# Mutating a nanobody against the Bacillota protein YcfA

The starting design was a 120-residue nanobody with no well-defined position on its target, the predicted RNA-binding protein YcfA from Bacillota (dsRBD-like fold, HicA-like mRNA interferase family). Every structure and change in binding described here was computed rather than measured.

Target sequence, possibly one domain of the protein: MAGVDKIVDKMKRQPNNISFPEAKKVLEKYGYEEKRSKGSHHIFKNPDTKDRMPLPRQSPLKPYLVRDVLKRIGEE

Starting nanobody: EVQLVESGGGVVQPGGSLRLSCAASGFTFSYFRMSWVRQAPGKGPEWVSSIRVLSGTAYYADSVKGRFTISRDNSKNTLYLQMNSLRPEDTALYYCAREVYGGRYIIDKSSQGTLVTVSS

The two are predicted to dock like this:
Amino acid sequence: MAGVDKIVDKMKRQPNNISFPEAKKVLEKYGYEEKRSKGSHHIFKNPDTKDRMPLPRQSPLKPYLVRDVLKRIGEE
Amino acid sequence: EVQLVESGGGVVQPGGSLRLSCAASGFTFSYFRMSWVRQAPGKGPEWVSSIRVLSGTAYYADSVKGRFTISRDNSKNTLYLQMNSLRPEDTALYYCAREVYGGRYIIDKSSQGTLVTVSS
């Protein structure tokens, strides 16, 4: 919990400095499950809402992807 | 099964106050942005207020700003709306809702509603 809160704050302050593992940790804390782990293409799915977020395995992530994570967890 | 059950509605005179509660079950409440929506007789739904998950940042429609306060208690899975300085135009069916994002924020689950009547 505390670690995810810090990453979320970092996403808001430094959207150009977020790694794939950081975004993955946030999505998983908020109920998303990684459904495709082959190669560079990763799909995170929320089994409750059925929402899907594709997240490329790159670090740092492009800022628009970071903002999309924030929206999906209700923080933007 | 996702359930949202609200309470606290009733009849109150202008200038009065009410506190609405919304009990959530069947999902992880702390994962979702939540809102209150109202529907006045003969009108469509009107967004009233939303509250973020972590920060607790609250947003309000201009018509209720300064009079209504949204809050949440994640340990009790409960959403609240404190309504002060009530006016006859606040008369409506009030319901709570779970918001999700899929390109924009939308409501995917909502309660049945509790009636608030403001009249002298």

Residues are numbered sequentially along each chain, not by an antibody convention. Each step mutated the parent sequence, meaning the best design up to that point.

## Step 1: Y31I

The predicted effect of Y31I on target engagement was negligible. It replaced an aromatic ring in the binder's first binding loop, CDR1, with a branched aliphatic side chain. Neither version settled on the target, so there were no contacts to compare, and the parent sequence stood.

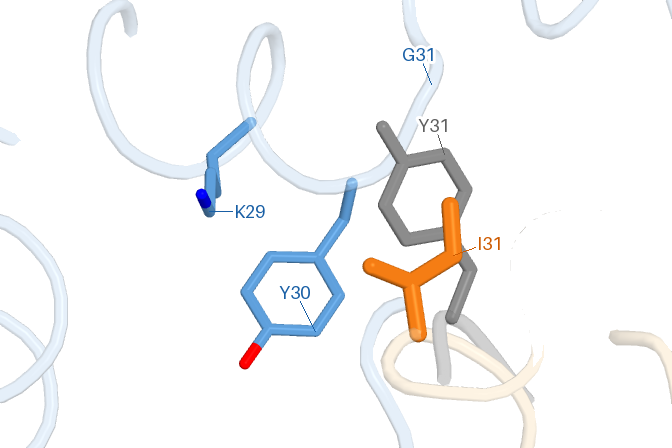
Binder mutation Y31I with target K29, Y30 and G31, showing the old side chain in gray, the new one in orange and target residues in blue. Dashes in these pictures mark polar contacts in a single prediction; a bond that most other predictions lack is treated as absent in the text.

## Step 2: Y101D

In silico, Y101D lowered affinity for the target. It exchanged a broad aromatic surface in the binder's CDR3 for a small negative charge. With neither design reliably placed, contacts could not explain the loss. Y101 was kept.

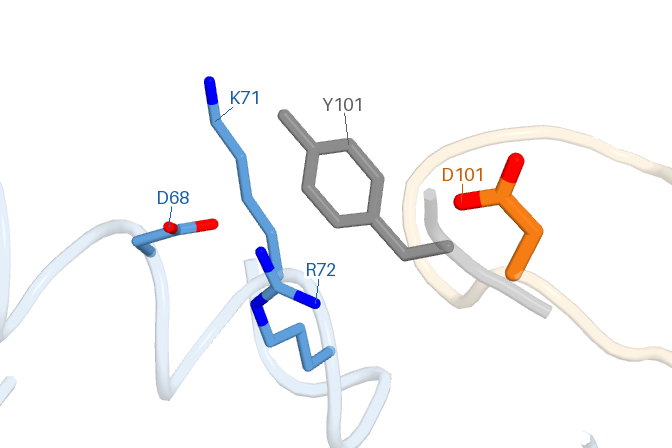
Binder mutation Y101D with target D68, K71 and R72.

## Step 3: Y105K

With Y105K, the modelled complex was about as tight as that of the parent sequence. The flexible, positively charged lysine found no consistent partner on the target from this CDR3 position, and the mutation was not adopted.

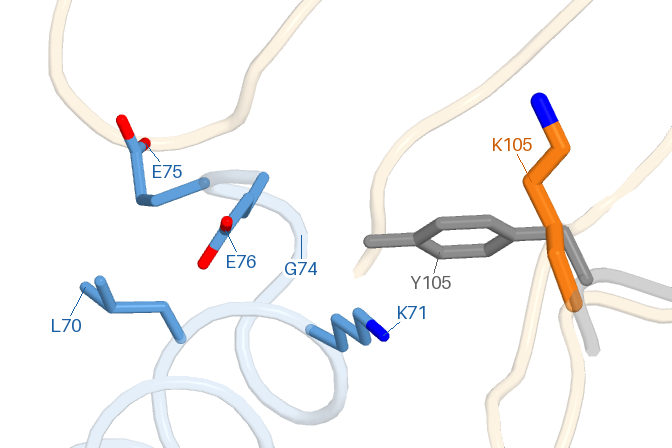
Binder mutation Y105K with target L70, K71, G74, E75 and E76.

## Step 4: G102T

The binder carrying G102T was predicted to outbind the parent sequence. It now took up a defined position, with T102 in CDR3 resting against D51 on a target strand. Threonine offers a packing surface that glycine lacks and also restricts the backbone, so either property may have helped the loop settle. G102T was carried forward.

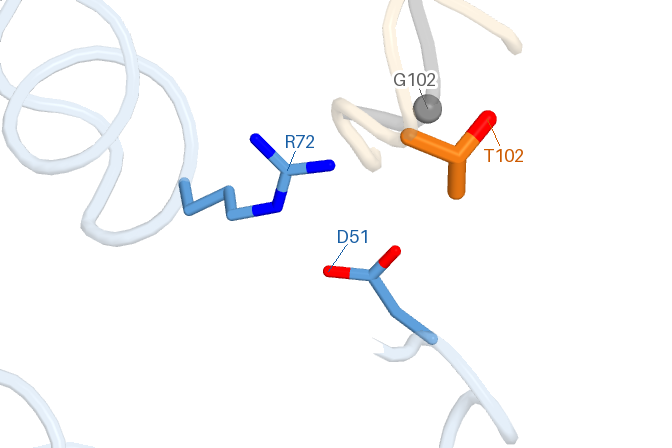
Binder mutation G102T with target D51 and R72.

## Step 5: Y31I

Made on the G102T background, Y31I left predicted binding essentially unchanged. Binder Y31 had lain against target K29, Y30 and G31, where a helix gives way to a loop, and had hydrogen-bonded to the K29 backbone. Isoleucine touched only target Y30, and binder L54 lost its own contact with that residue. The contacts did not explain why these losses cost so little. Y31 stayed.

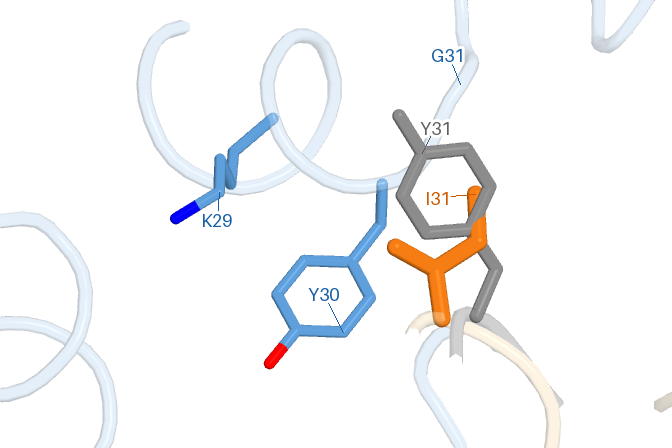
Binder mutation Y31I with target K29, Y30 and G31.

## Step 6: Y31E

Y31E greatly reduced predicted target engagement. Whereas tyrosine had covered the target's helix end and bonded to the K29 backbone, the glutamate variant had no dependable placement at all. A nearby lysine evidently did not make this a good site for an acid, perhaps because a carboxylate is costly to remove from water and replaces little of a ring's packing. The mutation was dropped.

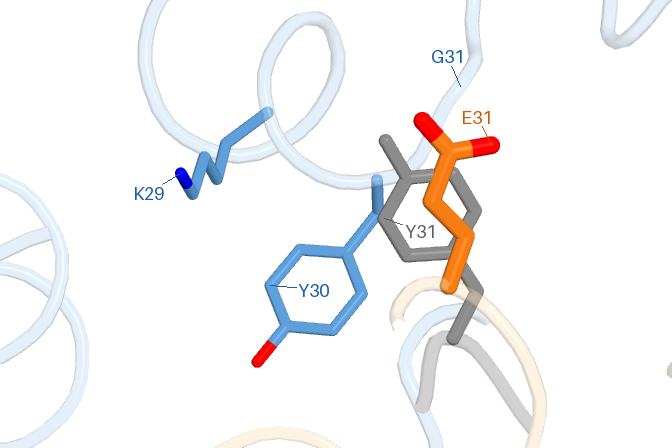
Binder mutation Y31E with target K29, Y30 and G31.

## Step 7: V53E

In silico, V53E lowered affinity sharply. Binder V53, in CDR2, had nestled against target Y30 and G74, while its backbone hydrogen-bonded to the G74 backbone and to E75. With glutamate, the binder no longer docked in a defined way. A longer, charged side chain probably fitted poorly where the backbones approached so closely, especially beside the acidic target E75. The parent sequence was unchanged.

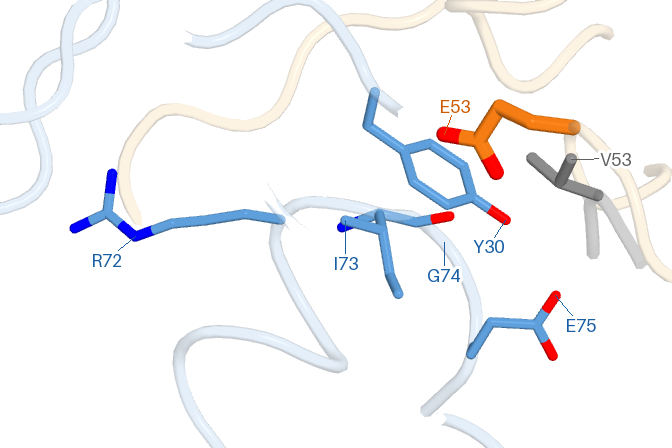
Binder mutation V53E with target Y30, R72, I73, G74 and E75.

## Step 8: G103W

With G103W, the binder was expected to underperform the parent sequence. Binder G103 had only grazed R72 on a target helix, and tryptophan left the whole arrangement uncertain. There may have been too little room for the large ring, or CDR3 may have needed glycine's backbone freedom. G103 was retained.

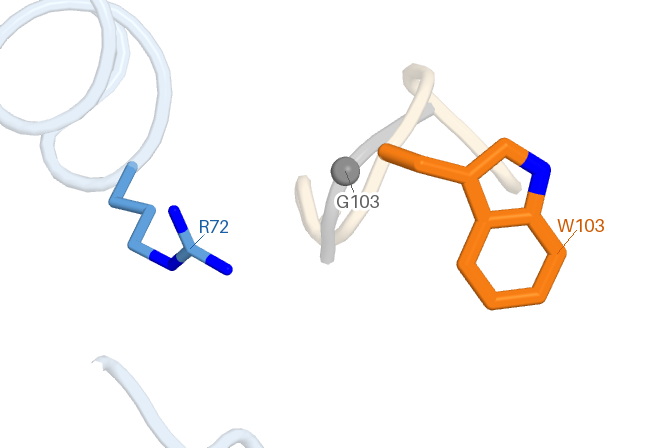
Binder mutation G103W with target R72.

## Step 9: G56L/Y105P

Together, G56L/Y105P improved predicted binding. Binder position 56, in CDR2, made no lasting target contact as either glycine or leucine. Binder Y105 had leaned on target K71 and hydrogen-bonded to the E76 backbone, and proline gave up these interactions. Binder L54 also lost its contact with target Y30.

The contacts therefore did not account for the gain. A more favorable loop shape was possible, but neither mutation was tested alone, so neither could take the credit. Both joined G102T in the parent sequence.

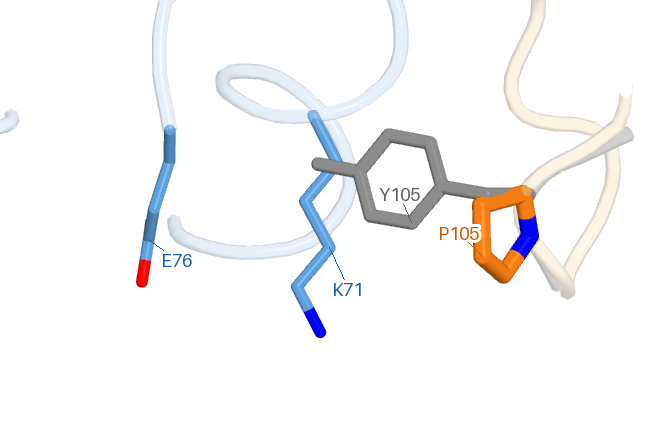
Binder mutation Y105P with target K71 and E76.

## Step 10: Y31I

On this new background, Y31I reduced predicted target engagement. Isoleucine again kept only the contact with target Y30, losing K29 and G31. This time, binder R52 also lost its hydrogen bond to the backbone of target E75. A previously neutral substitution had become costly, suggesting that the value of the tyrosine depended on the surrounding loops. Y31 was kept.

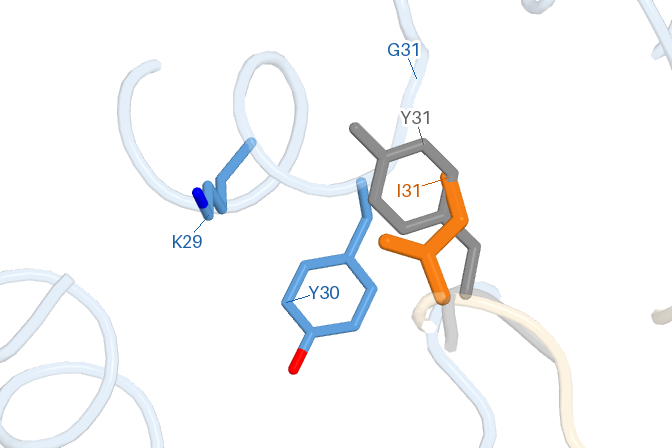
Binder mutation Y31I with target K29, Y30 and G31.

## Step 11: V53P

The complex bearing V53P was predicted to be much tighter than that of the parent sequence. Valine had touched target Y30 and G74 and made a backbone hydrogen bond to E75. Proline, which has no backbone NH to donate, lost that bond and instead sat against target G74 and E75.

Its compact, uncharged ring may have held CDR2 in a shape suited to the target's C-terminal tail, which would also fit the poor result with long, charged glutamate. V53P was carried forward.

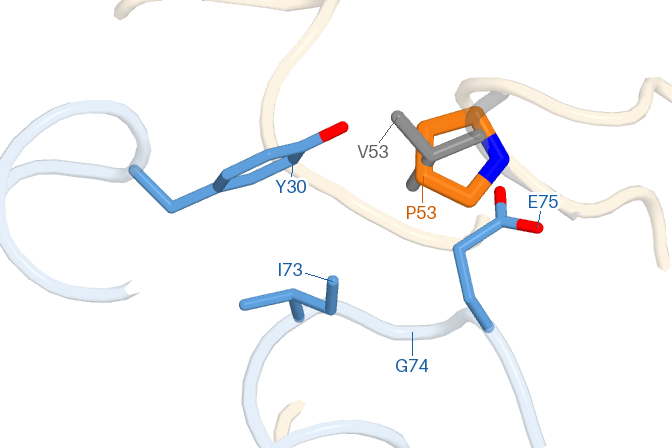
Binder mutation V53P with target Y30, I73, G74 and E75.

## Step 12: Y31P/S55N

With Y31P/S55N, the binder was predicted to fall far short of the parent sequence. Binder Y31 had covered target K29 through G31, and S55 had hydrogen-bonded to target E75 through both backbone and side chain. The double mutant had no settled binding position. Proline could have distorted CDR1, and the longer asparagine could have upset the geometry at E75, but their effects were not separable. Neither was kept.

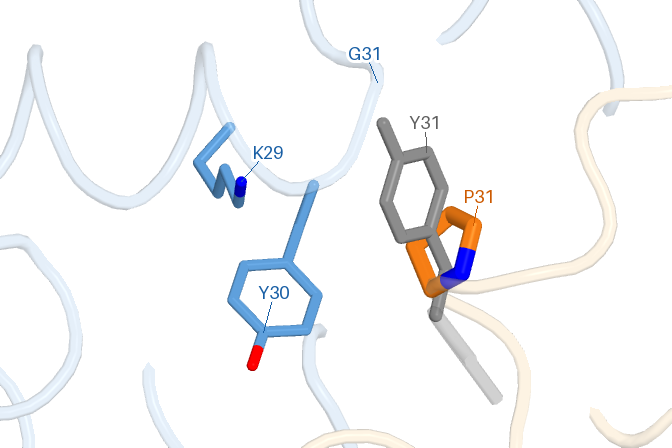
Binder mutation Y31P with target K29, Y30 and G31.

## Step 13: F32V/P53V

F32V/P53V severely compromised modelled binding. Binder F32 had rested on T49 in a target loop, and P53 on target G74 and E75, whereas the mutant could not be placed reliably. Undoing the favorable proline plausibly contributed, so the result did not establish how much the F32 ring itself mattered. The parent sequence stood.

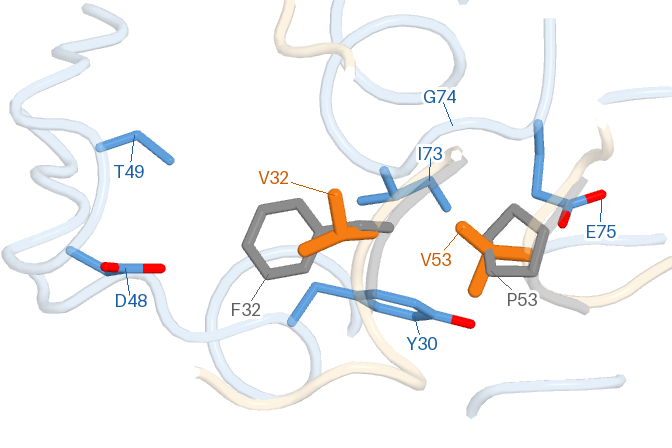
Binder mutations F32V/P53V with target Y30, D48, T49, I73, G74 and E75.

## Step 14: T102E

T102E reduced computed target engagement. Threonine had pressed against target D51, while glutamate held no persistent contact with the target. Repulsion between the carboxylates was a likely cause. Read alongside G102T, this suggested that the position benefited from a small, neutral side chain rather than simply from losing glycine. T102 remained.

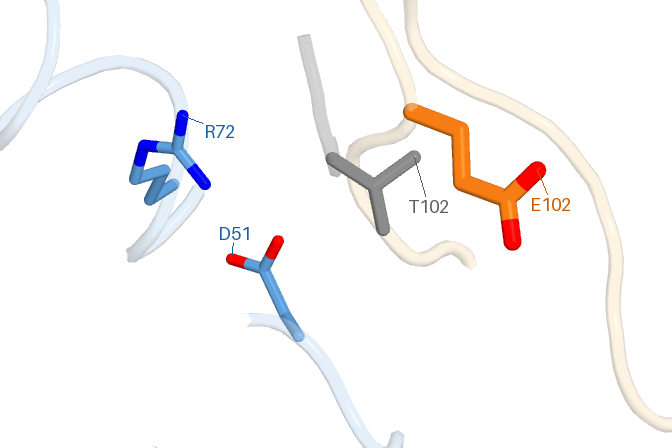
Binder mutation T102E with target D51 and R72.

## Step 15: Y31F/R98Y

In silico, Y31F/R98Y caused a large drop in affinity. Binder F31 preserved the packing against target K29, Y30 and G31 but, lacking the hydroxyl, lost the hydrogen bond to K29. At the base of CDR3, binder R98 had formed a salt bridge with target D48, and tyrosine found no stable contact there.

Elsewhere, binder T102 left target D51, while binder R33 gained hydrogen bonds to the backbones of target G74 and E76, which did not compensate. Losing the charge pair was a plausible cause, although the missing hydroxyl could also have mattered. Both mutations were discarded.

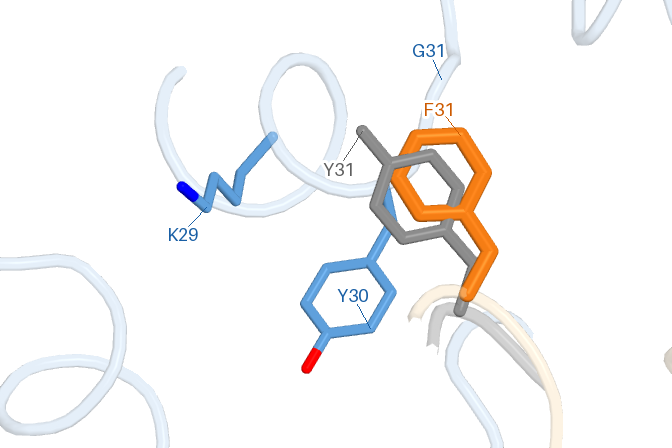
Binder mutation Y31F with target K29, Y30 and G31.

## Step 16: L54A/T102Y

The binder with L54A/T102Y was expected to bind less well than the parent sequence. Binder L54 had reached D5 and V8 on the target's N-terminal helix as well as E75, whereas alanine kept only the backbone hydrogen bond to E75. Binder Y102 still touched target D51 and added a hydrogen bond to the T49 backbone. The lost leucine packing may have outweighed that addition, or the bulky tyrosine may have carried its own cost. The pair was not adopted.

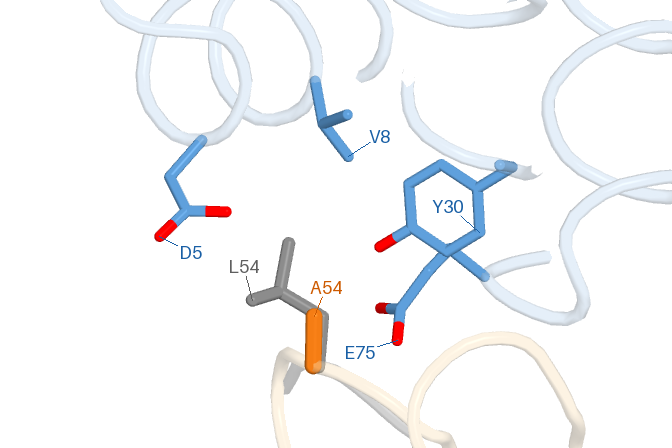
Binder mutation L54A with target D5, V8, Y30 and E75.

## The final design: V53P/G56L/G102T/Y105P

The best design overall was the one reached in step 11. It had a well-defined modelled interface and was predicted to bind far better than the starting nanobody.

Final sequence: EVQLVESGGGVVQPGGSLRLSCAASGFTFSYFRMSWVRQAPGKGPEWVSSIRPLSLTAYYADSVKGRFTISRDNSKNTLYLQMNSLRPEDTALYYCAREVYTGRPIIDKSSQGTLVTVSS

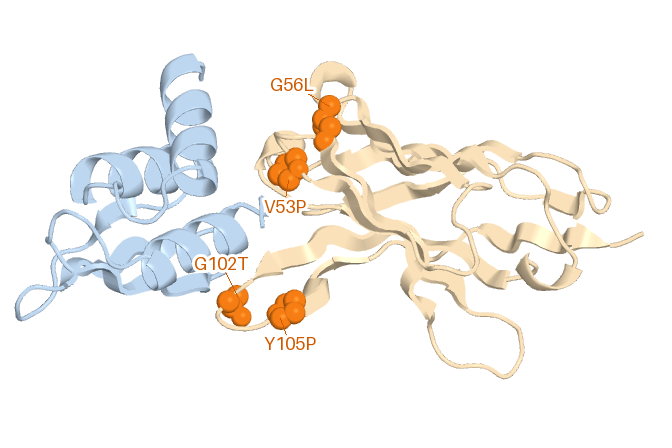
The whole final complex, with the target in pale blue, the binder in pale orange and side chains that differ from the start as orange spheres.

## What this target wants from a binder

The predictions favored a CDR2 fitted closely to the target's C-terminal tail. A compact proline at binder position 53 lay against target G74 and E75, and the hydrophobic L54 spanned from E75 to D5 and V8. Binder R52, the L54 backbone and the small, polar S55 all hydrogen-bonded to target E75. R52 also touched target E76, although it sat near the like charge of target K12.

In CDR1, they favored tyrosine at position 31, combining packing on the target's helix end with a hydrogen bond to the K29 backbone. In and beside CDR3, they favored a small, neutral threonine at 102 against target D51, an aromatic Y101 against target K71 and R72, and a positive R98 opposite target D48. Binder F32 and V100 covered target T49. Support for F32, L54, S55 and R98 came only from contacts and paired mutations, and R52 and V100 were never varied. L56 and P105 helped as a pair without steadily touching the target.

The predictions argued against acidic side chains at binder positions 31, 53, 101 and 102, against tryptophan in place of G103, and against isoleucine at 31, which was at best neutral. Overall, they favored keeping the aromatic contacts at 31, 32 and 101 and the salt bridge at 98, with compact, uncharged residues at 53 and 102.